Biochemist: Which surface does this minibinder cover on its target, the anaerobic ribonucleoside-triphosphate reductase activating protein from Pseudomonas?

The target: MEINVHHMELSCVNGPGLRLTLWVQGCVLNCKGCFNQDTHAREAITLMPVDELAQKINSLNIAGVTLSGGEPLDQAPALEQLIHAVGTEKNWILYTGYTPKEIFQNEAMIRVVKAVDVTLAGRYRYNAEHPYQHKQIIKTSDRVDINFFRTRRVVEFVVSNSSVTKTGLPVNI

The starting binder: QKTYRIAVTFKIDKDGKTEKLDEIVLYDENNNELSVQDFSGESDDDYDEERIVDVELEDGRVVTFEFINGKIKDVAVRVKDN

The predicted pose of the binder on its target:
Amino acid sequence: MEINVHHMELSCVNGPGLRLTLWVQGCVLNCKGCFNQDTHAREAITLMPVDELAQKINSLNIAGVTLSGGEPLDQAPALEQLIHAVGTEKNWILYTGYTPKEIFQNEAMIRVVKAVDVTLAGRYRYNAEHPYQHKQIIKTSDRVDINFFRTRRVVEFVVSNSSVTKTGLPVNI
Amino acid sequence: QKTYRIAVTFKIDKDGKTEKLDEIVLYDENNNELSVQDFSGESDDDYDEERIVDVELEDGRVVTFEFINGKIKDVAVRVKDN
């Protein structure tokens, strides 16, 4: 089974700790004003085998994985397989435009939500000051500090050679 | 030459209007957490003052952050004098 991937990035700004953020490609919801408009087309950009992606994630020294992009739950069966193929040392955060009501009417989506540690659910709102501000939190474990999504903001810097560069802002979730 | 990542975390009130320095975490090139500076227990009386925070790197460099009113005003890299 494969996942249609837009891109991946290591960052501290999309959840607690240093994480791999995985932006998937494709979104049925196609919300106006969404920061991730280039992830909405359902055409394949990079089809990655689940086992290959799981091996990459398992090789990284990271706290966990944040699922975002277009709409991760439009690829729910592949995501469930990915989560189970990754070792238990890493936690999972899911961002979805689906509401809890929509999720709980879909068995494949329920299985993904139960497999992750935290789900941030709900449509993107154009005037949100913070990407997490208007989403409902579904907590399915104690492994992720949910205060991050309400009361924290992270600014990230990379230091190389004689310079320091601001590299991360929580803008494209 | 080594590459480092620094995560500066702020605590934001419910209104999103007040930001306070919460912690600074240093990661090495292999993503190991090298240090954590915790500011969460500090007094609110300091919020309008200038603050200087140094982050020491393993290679003898120091990253200096200048905060004013809880916001990053400047960041610079220097070589440790000692």

Structural biologist: Mainly the stretch from Thr151 to Val159, which pairs with the binder's first strand through backbone hydrogen bonds. The binder also covers target Cys12, Leu18, Asn61 and Asn161 through Val164. All the structures and binding effects we discuss are computed, not measured.

Biochemist: With tryptophan in place of binder Phe10 and arginine in place of Ile12, how does binding compare with the start?

Structural biologist: It is predicted to be worse. Both first-strand positions keep their backbone bonds, but the arginine trades packing against target Arg153 for a nearby like charge. Repulsion may contribute, as may tryptophan's bulk.

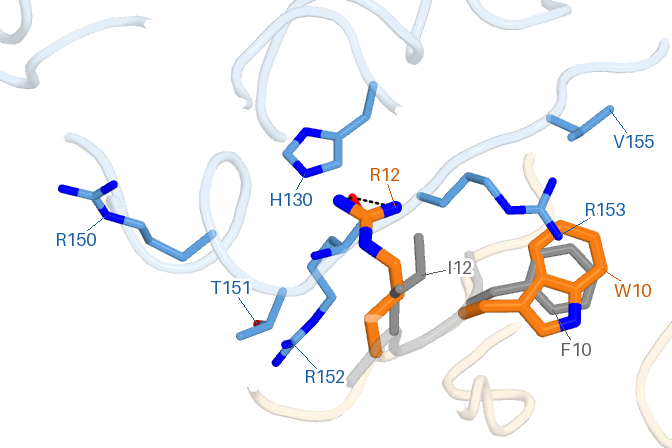
Tryptophan in place of Phe10 and arginine in place of Ile12, with old side chains gray, new ones orange and target residues, including Arg153 and Val155, blue. Dashes in these pictures mark polar contacts in a single prediction; the description keeps to bonds found in a majority of the models.

Biochemist: Could proline in place of Arg5, with phenylalanine in place of Asn31, weaken the interaction?

Structural biologist: Yes, weakening is expected. Proline suits strands poorly and removes the salt bridge to target Glu156. The phenylalanine reaches target Leu10 and Cys12, but its loop loses hydrogen bonds to target Asn61. Either swap could be responsible.

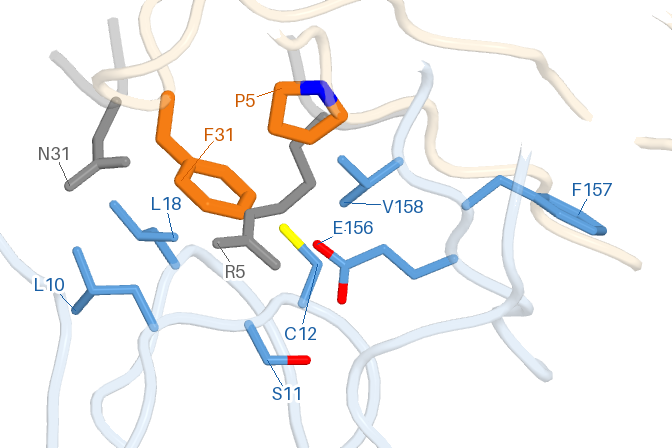
Proline in place of Arg5 and phenylalanine in place of Asn31, near target Leu10, Leu18 and Glu156.

Biochemist: Does aspartate in place of Asn30, with leucine in place of Val77, compromise recognition?

Structural biologist: No, predicted recognition improves. The longer leucine, on strand six, additionally reaches target Val159, while the loop aspartate keeps the backbone bond to target Asn61. Fuller hydrophobic packing is a plausible cause, though neither swap is isolated. Both carry forward into the running best.

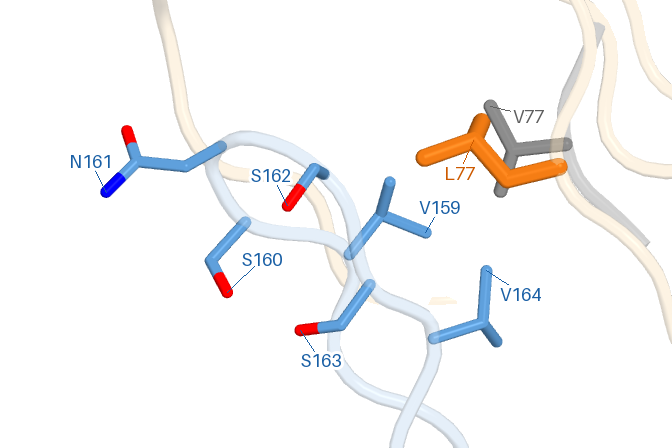
Leucine in place of Val77, near target Val159 and Val164.

Biochemist: Summarise the effect of tryptophan in place of Tyr4 and leucine in place of Asp22.

Structural biologist: Essentially unaltered binding is predicted, so neither is kept. Either ring lies against target Val159. Leucine, on strand two, still touches target Arg152 without the salt bridge, suggesting that bridge is dispensable.

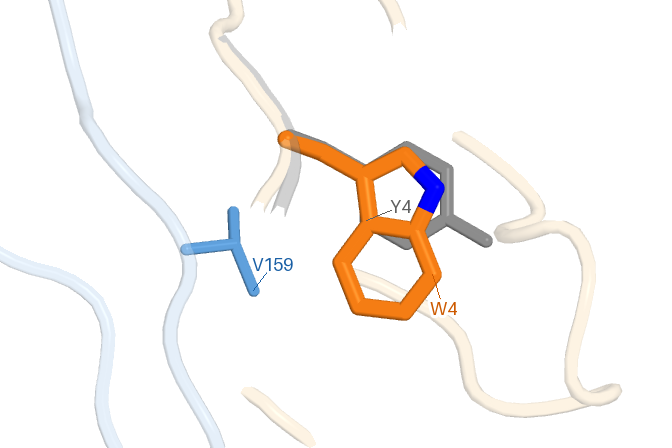
Tryptophan in place of Tyr4, beside target Val159.

Biochemist: Suppose I claim that tyrosine in place of Arg5, with leucine in place of Phe65, beats the running best. Agree?

Structural biologist: I disagree; they are modelled as about equal. Tyrosine gives up the bridge to target Glu156 but keeps target Leu10 and Leu18 and adds Val158, perhaps compensating. Leucine, on strand five, still meets target Phe157.

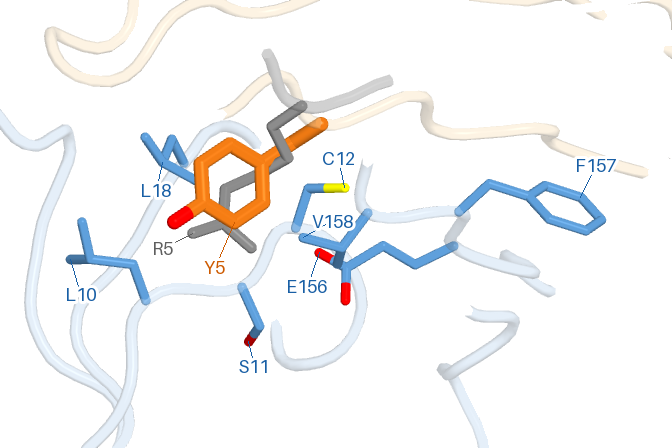
Tyrosine in place of Arg5, near target Leu18, Glu156 and Val158.

Biochemist: Is binding diminished with tryptophan in place of Ile6 and tyrosine in place of Asp22?

Structural biologist: Yes, greatly, in the prediction. Tryptophan lies against target Phe157 as well as Val159, and tyrosine replaces the salt bridge to target Arg152 with a hydrogen bond. Since losing that bridge seems tolerable, I suspect crowding by one of the new rings.

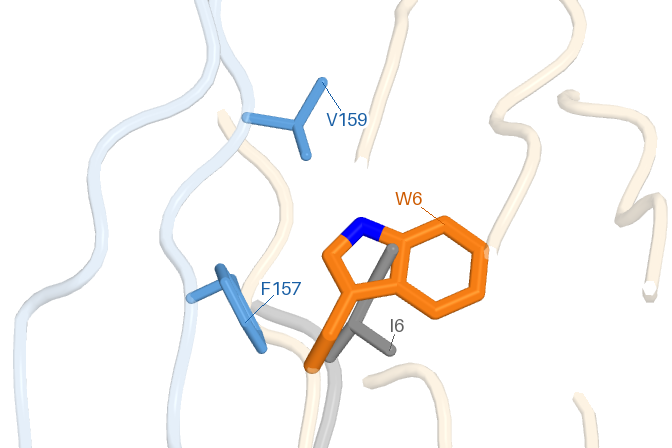
Tryptophan in place of Ile6, beside target Phe157 and Val159.

Biochemist: How does arginine in place of Ala7, with tryptophan in place of Tyr27, compare with the running best?

Structural biologist: Its computed binding is far worse. Both still touch target Cys12, and arginine adds Val154, but position 27 loses target Leu18, and binder Arg5 loses packing with target Leu10 and Glu156. Larger side chains may disturb their neighbours here.

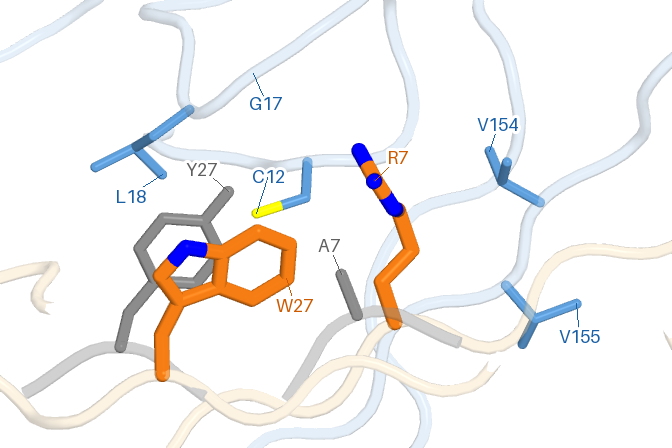
Arginine in place of Ala7 and tryptophan in place of Tyr27, near target Cys12, Leu18 and Val154.

Biochemist: Could methionine in place of Ile12, with threonine in place of Asp30, weaken the interaction?

Structural biologist: Yes, it is predicted to. Both backbone bonds survive, but methionine rests only on target Thr151, whereas isoleucine also touches Arg153. Branched isoleucine may support the strand better, though the loop's lost charge could also matter.

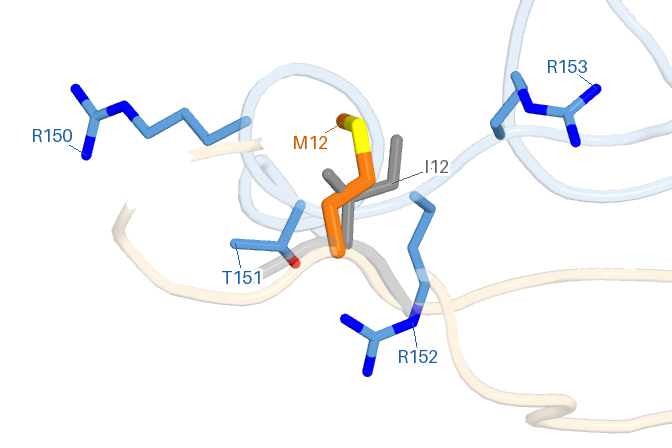
Methionine in place of Ile12, near target Thr151 and Arg153.

Biochemist: Does proline in place of Asn31, with phenylalanine in place of binder Arg61, compromise recognition?

Structural biologist: Yes, modelled recognition suffers. Proline adds contact with target Leu10 but may constrain the loop, and binder Arg5 leaves target Leu18. Phenylalanine cannot reproduce arginine's hydrogen bonds to the backbone of target Ser160 and Asn161. Their separate costs are unclear.

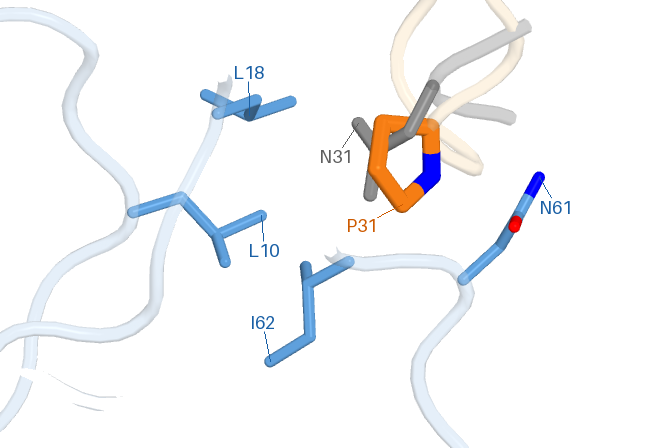
Proline in place of Asn31, near target Leu10, Leu18 and Asn61.

Biochemist: Summarise the effect of tryptophan in place of Arg5 and methionine in place of Tyr27.

Structural biologist: Sharply reduced predicted binding. Both positions lose target Leu18, the bridge to target Glu156 disappears, and binder Asn31 and Asn32 let go of target Asn61. The variant with tyrosine at position 5 manages without that bridge, so the wider losses probably matter more.

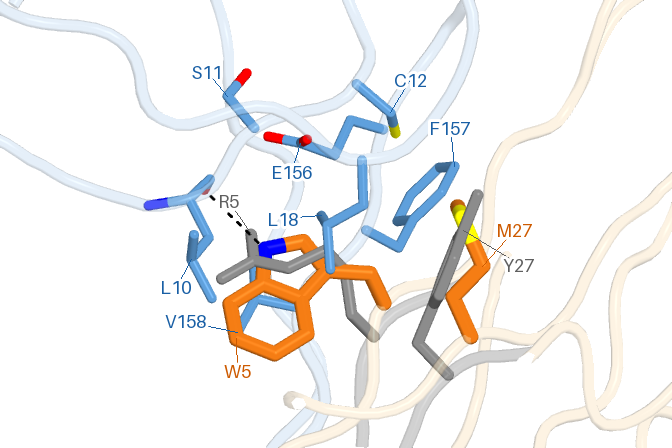
Tryptophan in place of Arg5 and methionine in place of Tyr27, near target Cys12, Leu18 and Glu156.

Biochemist: Suppose I claim that lysine in place of Thr3, with tyrosine in place of Leu57, beats the running best. Agree?

Structural biologist: I disagree; expected binding is about equal. These previously marginal positions now touch target Val158 and Val159, respectively, but hydrogen bonds to target Asn61 and Asn161 are lost elsewhere, possibly cancelling any gain.

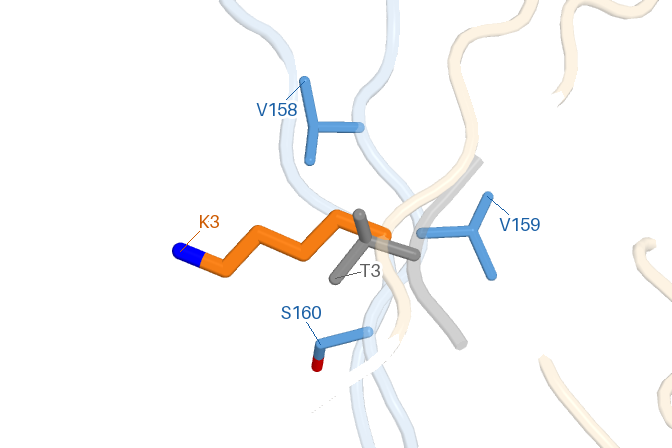
Lysine in place of Thr3, near target Val158 and Val159.

Biochemist: Is binding diminished with leucine in place of Ile6 and leucine in place of Asp30?

Structural biologist: No, it is computed to stay similar. Position 6 loses its packing with target Val159, yet the backbone bonds to target Phe157 and Asn61 persist. A side chain of isoleucine's size apparently fits, and position 30 seems not to require a charge.

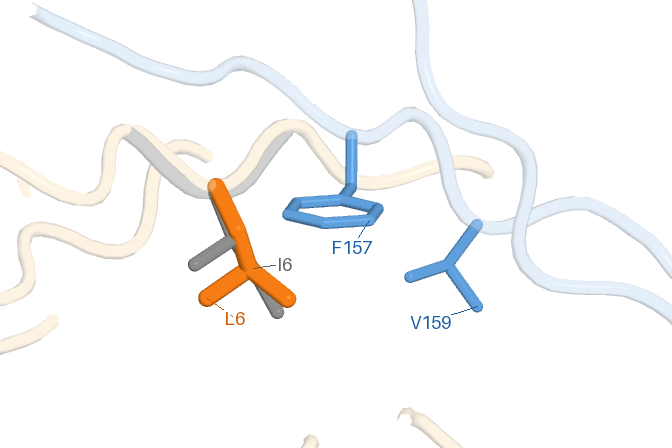
Leucine in place of Ile6, near target Phe157 and Val159.

Biochemist: How does tryptophan in place of Ala7, with serine in place of Asp22, compare with the running best?

Structural biologist: It is predicted to bind far worse. Tryptophan gains target Val154 and a hydrogen bond to Glu156, but binder Arg5 loses packing with target Leu18 and Glu156, again suggesting crowding. Serine also loses hold of target Arg152.

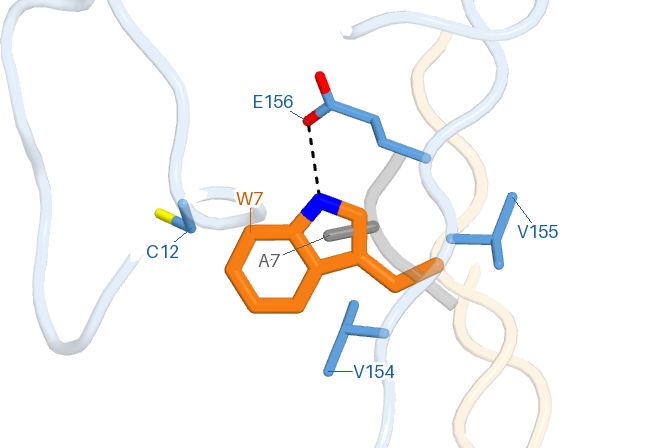
Tryptophan in place of Ala7, near target Cys12, Val154 and Glu156.

Biochemist: Could arginine in place of Leu57, with serine in place of binder Arg61, weaken the interaction?

Structural biologist: Unlikely; modelled binding stays similar. Neither new residue touches the target consistently. Leu57 only grazes target Val159 anyway, and the bonds from Arg61 to target Ser160 and Asn161 appear expendable.

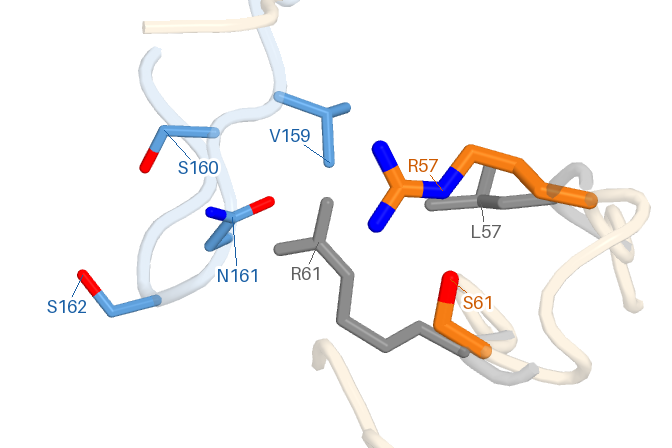
Arginine in place of Leu57 and serine in place of Arg61, with target Val159, Ser160 and Asn161.

Biochemist: Does proline in place of Phe10, with tyrosine in place of Phe65, compromise recognition?

Structural biologist: Yes, severely, by prediction. Proline has no amide hydrogen, and the backbone bond to target Arg153 vanishes along with packing against Val155. Tyrosine still meets target Phe157, so disrupted strand pairing is the likelier cause.

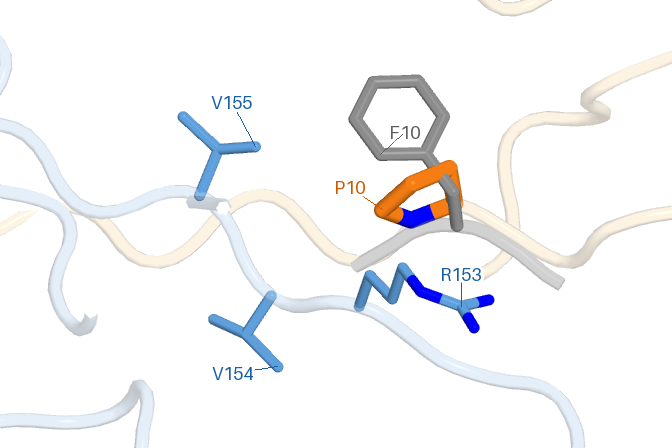
Proline in place of Phe10, near target Arg153 and Val155.

Biochemist: Summarise the effect of serine in place of Asp30 and histidine in place of Ile72.

Structural biologist: Reduced binding is expected. Serine loses the backbone bond to target Asn61. The more polar histidine, on strand six, keeps target Phe157 but loses Val155, and may suit that hydrophobic patch less well. Either loss could count.

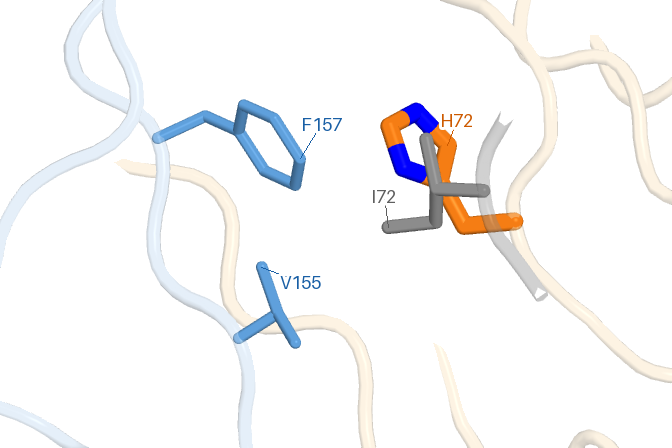
Histidine in place of Ile72, near target Val155 and Phe157.

Biochemist: Suppose I claim that lysine in place of Arg5, with glutamate in place of Ala7, beats the running best. Agree?

Structural biologist: I disagree; computed binding is far worse. Lysine preserves the bridge to target Glu156, but glutamate brings a negative charge beside that same residue. Repulsion, plus binder Thr9 losing target Arg152 and Val154, plausibly outweighs new hydrogen bonds to target Leu10 and Cys12.

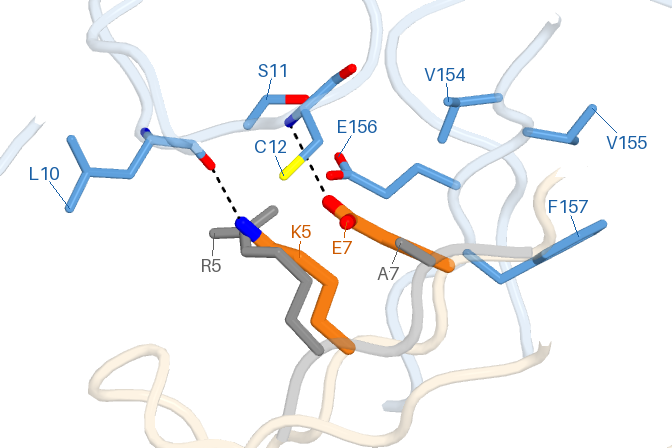
Lysine in place of Arg5 and glutamate in place of Ala7, near target Leu10, Cys12 and Glu156.

Biochemist: Is binding diminished with tyrosine in place of Lys2 and glycine in place of Ala76?

Structural biologist: No, it is predicted to be enhanced, and both swaps are kept. The loop tyrosine, like lysine, only brushes target Val159, and glycine, on strand six, scarcely reaches target Val164. These contacts do not explain the gain.

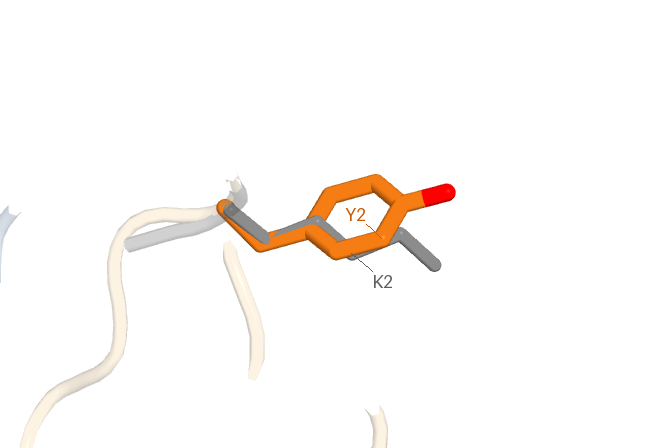
Tyrosine in place of Lys2, with no target residue close enough to be drawn.

Biochemist: Which design is best overall?

Structural biologist: That variant, combining Tyr2, Asp30, Gly76 and Leu77. It is predicted to bind far better than the start, with a confidently modelled interface.

Its sequence: QYTYRIAVTFKIDKDGKTEKLDEIVLYDEDNNELSVQDFSGESDDDYDEERIVDVELEDGRVVTFEFINGKIKDVGLRVKDN

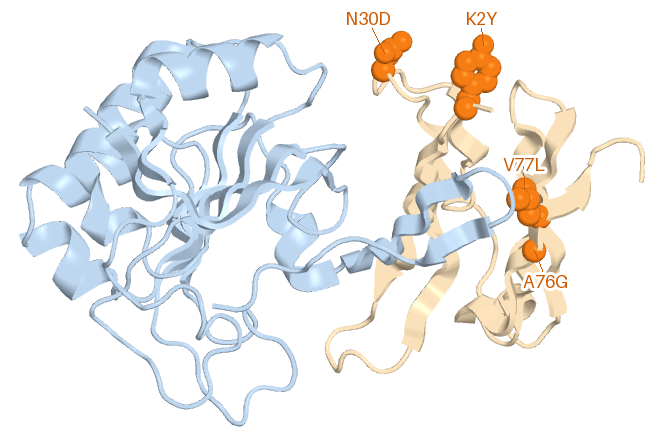
The final complex, with the target pale blue, the binder pale orange and side chains that differ from the start as orange spheres.

Biochemist: So what does this target want from a binder?

Structural biologist: The predictions favor unbroken backbone pairing through binder positions 4, 6, 8, 10 and 12, with hydrophobic cover over target Val155, Phe157, Val159 and Val164. That means medium aliphatic side chains at 6, 72 and 77, alongside Phe10 and Ile12. They also favor a small residue at 7, Tyr27 against target Cys12 and Leu18, a side chain at 5 that reaches that leucine, and a loop at 30 to 32 that hydrogen-bonds to target Asn61. The salt bridges from binder Arg5 and Asp22 look replaceable.

Because the swaps come in pairs, these preferences are inferences. Still, the predictions argue against proline in the pairing strand, bulky residues at 6 or 7, a polar residue at 72, and new like charges beside target Arg153 or Glu156.